# Side-chain replacements in a minibinder for an anti-sigma factor antagonist

The target was the anti-sigma factor antagonist of *Desulfocurvibacter africanus*.

Target sequence: MEEFRVDTIGEARVIRFAGEITMDNAQELKNRGRQVVEGQGRAVVMDLSKVTFIDSSGIGFLIVLKSRCDEAGKRFALLSPSVQVRKTLRLVQLDAIFPVAANEGDMARILSL

Starting binder sequence: MKLSFKYLKKLLKIFLKTIKKTIKKVKNPEDKEKLEKLEQKIEELIKKKGNRDDLKKEFKELVKQAKPYLGDISKFLLDLFDFVFYFDDQ

This is the structural model for those sequences.
Amino acid sequence: MEEFRVDTIGEARVIRFAGEITMDNAQELKNRGRQVVEGQGRAVVMDLSKVTFIDSSGIGFLIVLKSRCDEAGKRFALLSPSVQVRKTLRLVQLDAIFPVAANEGDMARILSL
Amino acid sequence: MKLSFKYLKKLLKIFLKTIKKTIKKVKNPEDKEKLEKLEQKIEELIKKKGNRDDLKKEFKELVKQAKPYLGDISKFLLDLFDFVFYFDDQ
Repeated sequence: MEEFRVDTIGEARVIRFAGEITMDNAQELKNRGRQVVEGQGRAVVMDLSKVTFIDSSGIGFLIVLKSRCDEAGKRFALLSPSVQVRKTLRLVQLDAIFPVAANEGDMARILSL
Repeated sequence: MKLSFKYLKKLLKIFLKTIKKTIKKVKNPEDKEKLEKLEQKIEELIKKKGNRDDLKKEFKELVKQAKPYLGDISKFLLDLFDFVFYFDDQ
């Protein structure tokens, strides 16, 4: 079961996703994410609070999404990744690339907005 | 969604850090020597000027060269790079 919603919080577009991010859906998520990056707002946030599983292809998608935000001059952050996701990012040394907001209250500070 | 030259350099620096960590853990002296040569090639590539397509091509080749010498955690990173290249090619 997939849920993909886009909310607006201040100047940020927040992508709410529930379920797994794997090769099976990463290309569709890339396409939908591109539309969000090309849309309104100064920031894109990927809400991972309901993401139950992510593999190397899913993290590859996050890298490409971040790269697209950088090209568009937009800020990017992950919102509420699980302990497991954060551990995985540290193990592959991607924690420095992805700003992380633990909750919505931290988003403005993390995005520097 | 094309990765920029600058962004590919960021990923190369992450790759380099992983290779350096692997060198510290590896016990087989032949594997260690090969990884040290790969480390040097990555360092040289990071310093190179050029365009993103040439950088990407050389980066892909270095990823291929690393695969025989890396354990499970490093394999995850290399698979991740392969998916990044795949999405970039689209």

Every structure and outcome described here came from prediction, and no binding was measured.

## 1. I73P

The first candidate, with I73P in binder helix 4, outperformed the starting design in silico. Proline lay against target L91, as isoleucine had. Elsewhere, binder K10 reached target I97 and binder L77 reached target L94, while binder M1 left target V64. Proline restricts the backbone and may have settled the helix against this hydrophobic patch. The candidate became the incumbent, the design on which further replacements were made.

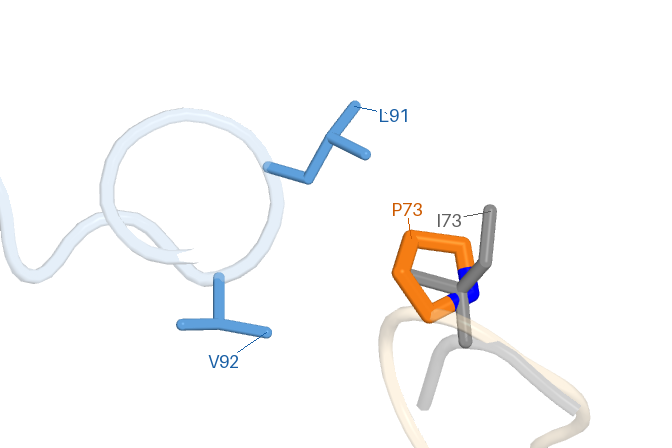
Binder replacement I73P near target L91 and V92, with the old side chain in gray, the new one in orange and target residues in blue. Here and below, any dashes link polar atoms that lie close in one sampled model; the discussion ignores those that don't recur across predictions.

## 2. K2A

K2A, in the binder's N-terminal loop, left the score essentially level. Neither lysine nor alanine made lasting contact with the target, so removing the long, charged side chain apparently cost nothing. The incumbent was retained.

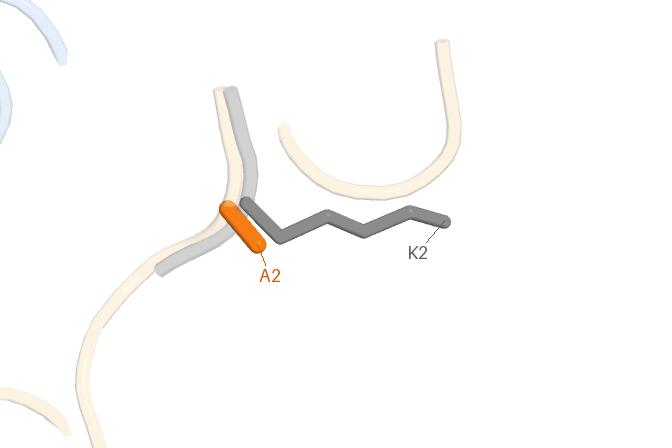
Binder replacement K2A, with no target residue near enough to be drawn.

## 3. Y7M, F76M and F83R

Together, Y7M, F76M and F83R performed on a par with the incumbent and were not kept. In binder helix 1, M7 preserved tyrosine's contacts with target I63 and S67 and added K66 and I97. Helix 4 gave up packing: F76 had covered target D55, S56, I59, T88 and V92, whereas methionine only grazed V92, and R83 held target S56 but lost M23 and S57. Gains and losses may have cancelled, although their separate effects were not resolved.

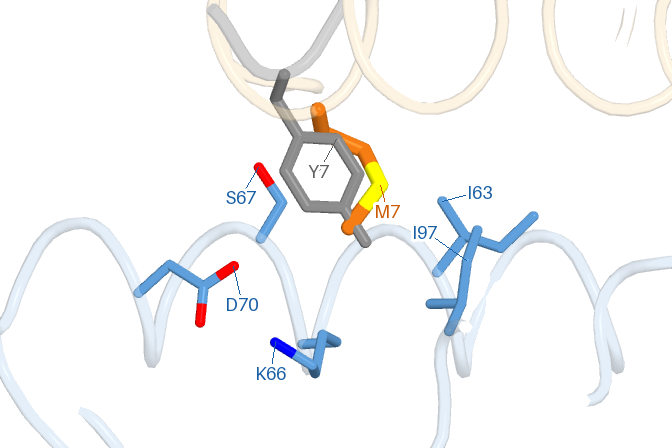
Binder replacement Y7M beside target I63, K66, S67, D70 and I97.

## 4. P73Q, L77A and F87Y

The candidate carrying P73Q, L77A and F87Y, all in binder helix 4, was inferior by the score. Q73 still met target L91, but the short A77 touched V92 without reaching L94. Y87 kept phenylalanine's packing on target K30, G60, F61 and V64, lost A26, and formed a hydrogen bond to the S57 backbone. Binder T18 also lost its hydrogen bond to target Q93. Thinner hydrophobic packing was a plausible cause, but no single replacement could be blamed. All were discarded.

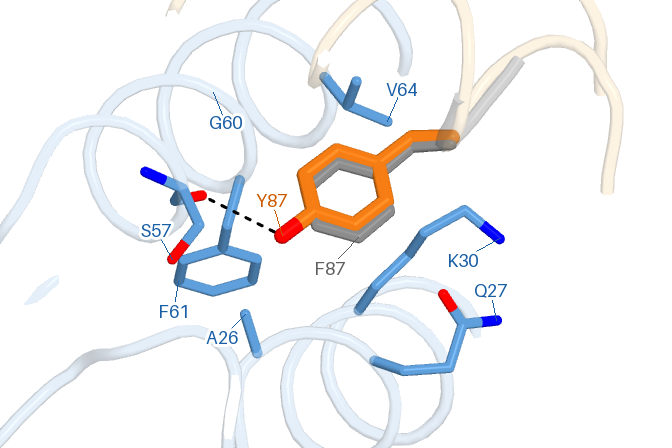
Binder replacement F87Y among target A26, Q27, K30, S57, G60, F61 and V64.

## 5. S4D

With S4D in its N-terminal loop, the binder underperformed in silico. Serine had formed a hydrogen bond with target E71, while aspartate merely brushed target S67. Binder P73 also came away from target L91. Exchanging a hydroxyl donor for a carboxylate near a glutamate probably introduced charge repulsion. Serine stayed.

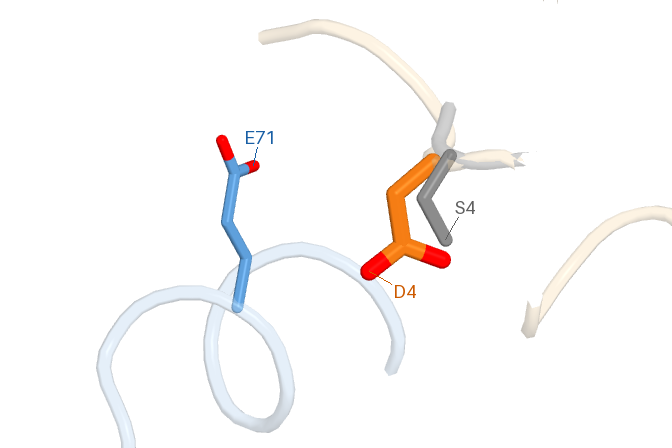
Binder replacement S4D near target E71.

## 6. K17S

K17S, in binder helix 1, scored about even with the incumbent. Lysine had rested against target Q93, and serine hydrogen-bonded to it instead, while binder I14 lost contact with target L94. The new polar interaction brought no net advantage, and the replacement was dropped.

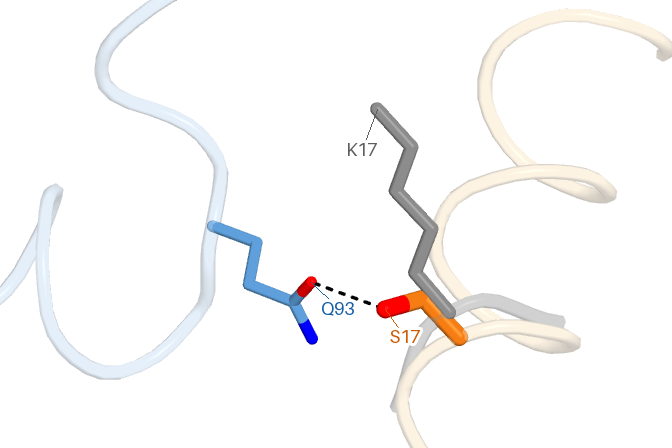
Binder replacement K17S beside target Q93.

## 7. L80F

The replacement L80F, in binder helix 4, was far inferior by the score. Leucine had fitted against target S56, I59, I63 and L94. Phenylalanine kept the hydrophobic partners but traded S56 for G60. Binder L11 left target I63 and binder S4 lost its bond to target E71, although binder Y7 gained hydrogen bonds to target K66 and D70. These scattered shifts suggested that the ring was too bulky and disturbed the seating of the binder. The incumbent stood.

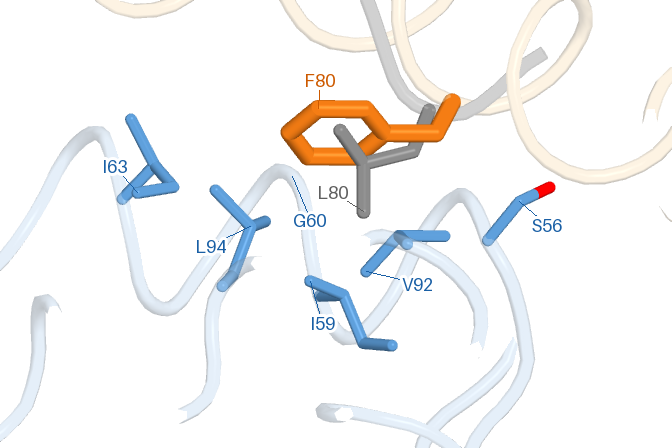
Binder replacement L80F among target S56, I59, G60, I63, V92 and L94.

## 8. M1D, L11I and D79N

Combining M1D, L11I and D79N gave a candidate that underperformed in silico. At the binder's N-terminus, methionine's packing on target R34 and R68 gave way to salt bridges from aspartate to K30 and R68. In helix 1, I11 lacked leucine's contact with target I63, and in helix 4, N79 skimmed target S56 just as aspartate had. Exposed salt bridges compete with water and may not have repaid the lost packing. The replacements were not tested singly, and none was adopted.

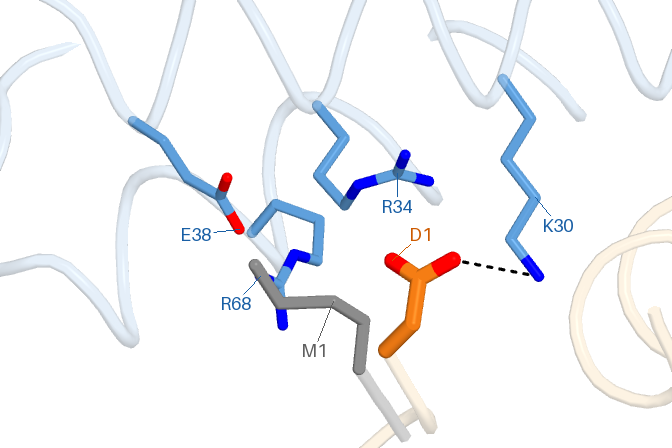
Binder replacement M1D near target K30, R34, E38 and R68.

## 9. P73K, F76M and F83E

A candidate with P73K, F76M and F83E underperformed by a wide margin in silico and was set aside. Along binder helix 4, K73 lost proline's contact with target L91, and M76 retained only T88 and V92 of the phenylalanine's partners. E83 formed a salt bridge with target K30 and touched S57, but gave up M23 and S56. Because F76M had also appeared in the neutral candidate 3, suspicion fell more on the new charges or on the combination.

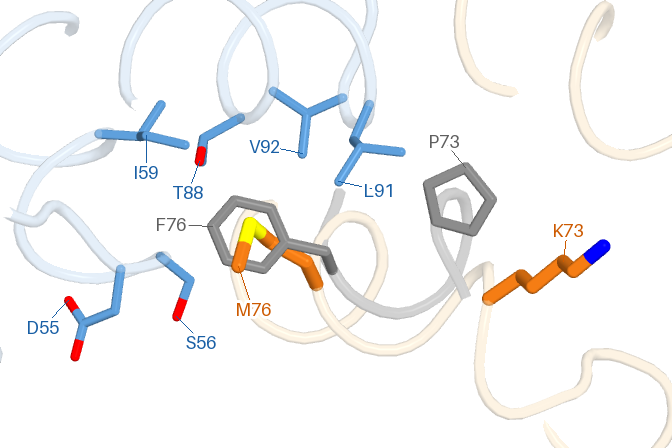
Binder replacements F76M and P73K near target D55, S56, I59, T88, L91 and V92.

## 10. Y7L

By the score, Y7L in binder helix 1 was comparable to the incumbent. Leucine kept tyrosine's contact with target S67 and exchanged I63 for I97, while binder I14 and L77 both left target L94. The site evidently accepted an aliphatic side chain in place of the ring, but the replacement was not carried forward.

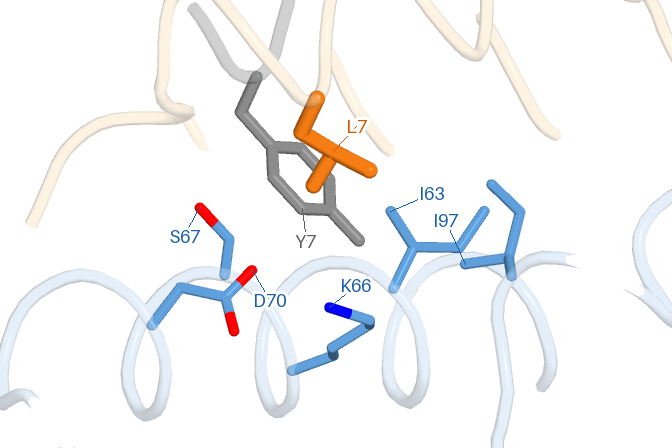
Binder replacement Y7L beside target I63, K66, S67, D70 and I97.

## 11. L80V

L80V, in binder helix 4, greatly outperformed the incumbent in silico. Valine remained against target S56 and I59 but no longer reached I63 or L94, so added contact could not explain the gain. Taken with the phenylalanine result, it suggested a cramped site where a smaller side chain let the helix sit more comfortably. This candidate, carrying I73P and L80V, became the incumbent.

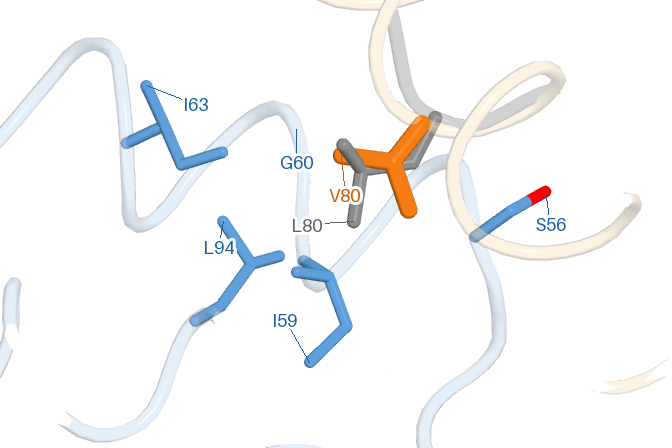
Binder replacement L80V among target S56, I59, G60, I63 and L94.

## 12. L3M, K17M and P73G

The combination of L3M, K17M and P73G neither gained nor lost appreciably in silico. In the binder's N-terminal loop, M3 lay against target V64 and S67, where leucine had only brushed S67. In helix 1, M17 loosened the contact with target Q93, and in helix 4, G73 left target L91 and barely reached V92. Proline was thus dispensable in this combination, perhaps because the loop compensated. The incumbent was unchanged.

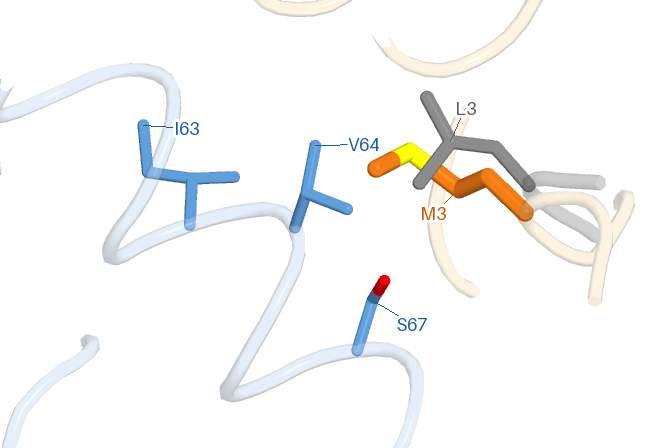
Binder replacement L3M near target I63, V64 and S67.

## 13. I14T, L77Y and D79E

I14T, L77Y and D79E together proved markedly inferior by the score. In binder helix 1, isoleucine had spanned target Q93, L94 and I97, whereas the smaller, more polar threonine met only I97. In helix 4, Y77 kept leucine's partners, target V92 and L94, and E79 remained marginal to S56. Poorer cover of the hydrophobic patch or crowding by tyrosine could each have contributed. The candidate was rejected.

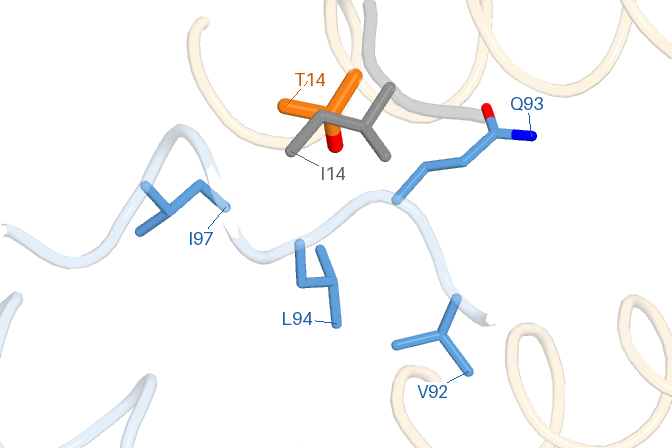
Binder replacement I14T beside target V92, Q93, L94 and I97.

## 14. V80T

V80T, in binder helix 4, roughly matched the incumbent in silico. Threonine kept the contact with target I59 and lost that with S56. It has nearly the shape of valine, with a hydroxyl in place of a methyl, so the tie supported the inference that size mattered more than strict hydrophobicity here. Valine was retained.

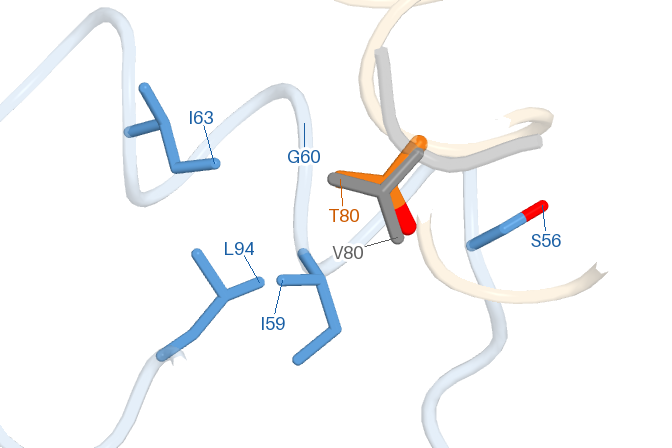
Binder replacement V80T among target S56, I59, G60, I63 and L94.

## 15. K17T

The score hardly moved with K17T in binder helix 1. Threonine rested on target Q93 as lysine had, and the backbone hydrogen bond between binder F87 and target K30 disappeared without evident cost. Position 17 appeared to need neither length nor positive charge. The replacement was not adopted.

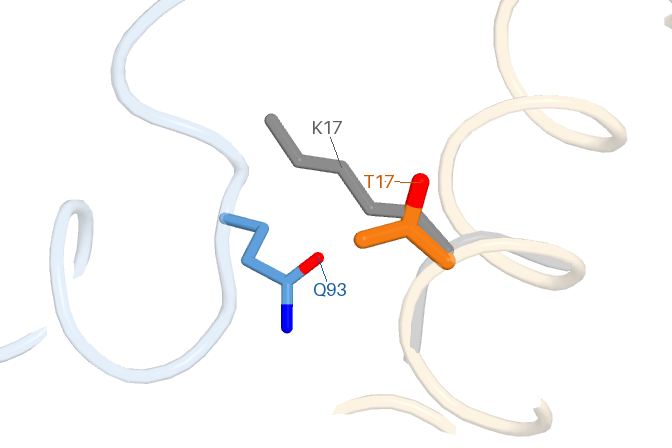
Binder replacement K17T beside target Q93.

## 16. S4T

S4T, in the binder's N-terminal loop, was about equivalent by the score. In this incumbent, serine made only glancing contact with target E71, and threonine did the same. Unlike aspartate, it preserved an uncharged hydroxyl near the glutamate, which may explain why it was tolerated. Serine remained.

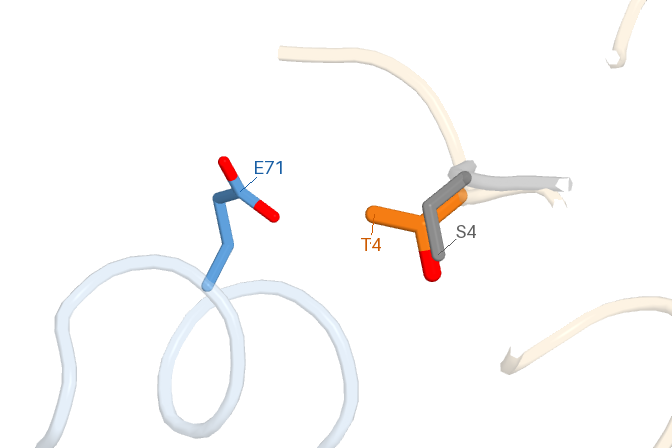
Binder replacement S4T near target E71.

## 17. F83L

The candidate with F83L in binder helix 4 underperformed the incumbent in silico. Phenylalanine had extended across target M23, S56 and S57, whereas leucine missed S56. A broad ring probably covered this surface better, although arginine had been tolerated alongside other replacements in candidate 3. Phenylalanine was kept.

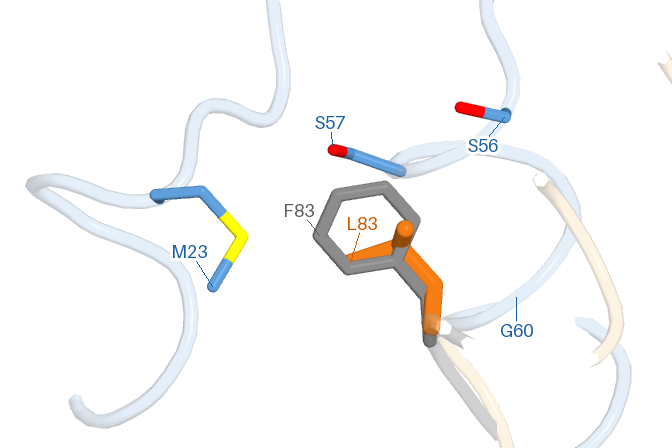
Binder replacement F83L near target M23, S56, S57 and G60.

## 18. K2A, Y7M and Q90N

Introduced together, K2A, Y7M and Q90N were superior by the score. Binder position 2, previously free of steady contact, now packed against target V64 and R68 and made a backbone hydrogen bond with S67. In helix 1, tyrosine had touched only target S67, while the flexible methionine also reached I63, K66 and I97. At the C-terminus, N90 turned faint contacts with target Q27 and K30 into backbone hydrogen bonds. Binder S4 also gained hydrogen bonds to target S67, though binder F87 left target V64.

Both ends of the chain thus seemed better anchored. K2A alone had been neutral in an earlier background, and no replacement could be credited individually. All were carried forward.

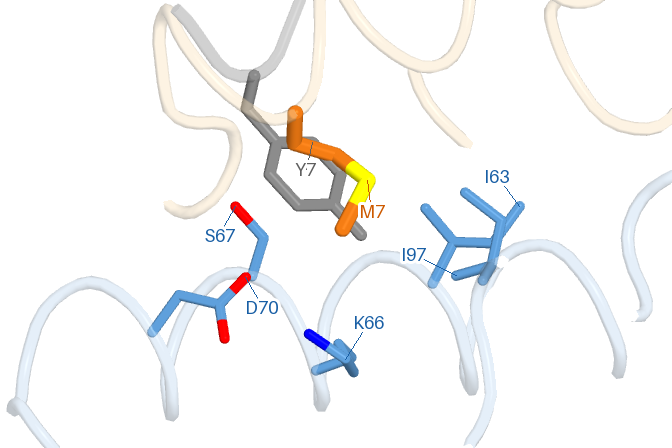
Binder replacement Y7M beside target I63, K66, S67, D70 and I97.

## The resulting design

Candidate 18 was the best overall, differing from the start by K2A, Y7M, I73P, L80V and Q90N. It far outperformed the starting design in silico, and its interface was predicted with confidence.

Final binder sequence: MALSFKMLKKLLKIFLKTIKKTIKKVKNPEDKEKLEKLEQKIEELIKKKGNRDDLKKEFKELVKQAKPYLGDPSKFLLDVFDFVFYFDDN

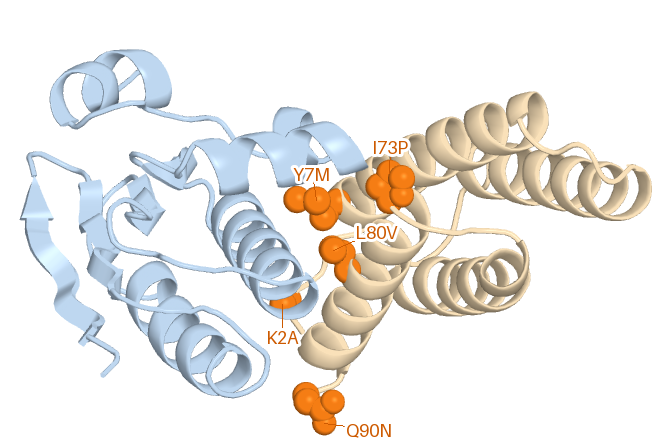
The final complex, with the target in pale blue, the binder in pale orange and side chains that differ from the start as orange spheres.

## What the predictions favored

The modelled interface rested mainly on hydrophobic side chains of binder helix 4. F76 covered target I59, T88 and V92; L77 met V92 and L94; F83 lay over M23, S56 and S57; V84 faced G60 and I63; and F87 met A26, K30, G60 and F61. The clearest preferences were for a small, branched residue at binder position 80, facing target I59, for phenylalanine over leucine at 83, and for proline over isoleucine at 73.

From helix 1, binder M7, L11 and I14 supplied nonpolar cover for target I63 and I97, although the need for L11 and I14 was never isolated. Position 17 was permissive. At the termini, the best candidate placed small, uncharged residues where they could hydrogen-bond to target S67, Q27 and K30.

The predictions argued against bulk at binder position 80 and a negative charge at position 4, near target E71. Candidates that traded packing for salt bridges with target K30 or R68 also fared worse, though always with other replacements present. Overall, the predictions favored side chains sized to fit their sites over those that simply reached more of the target.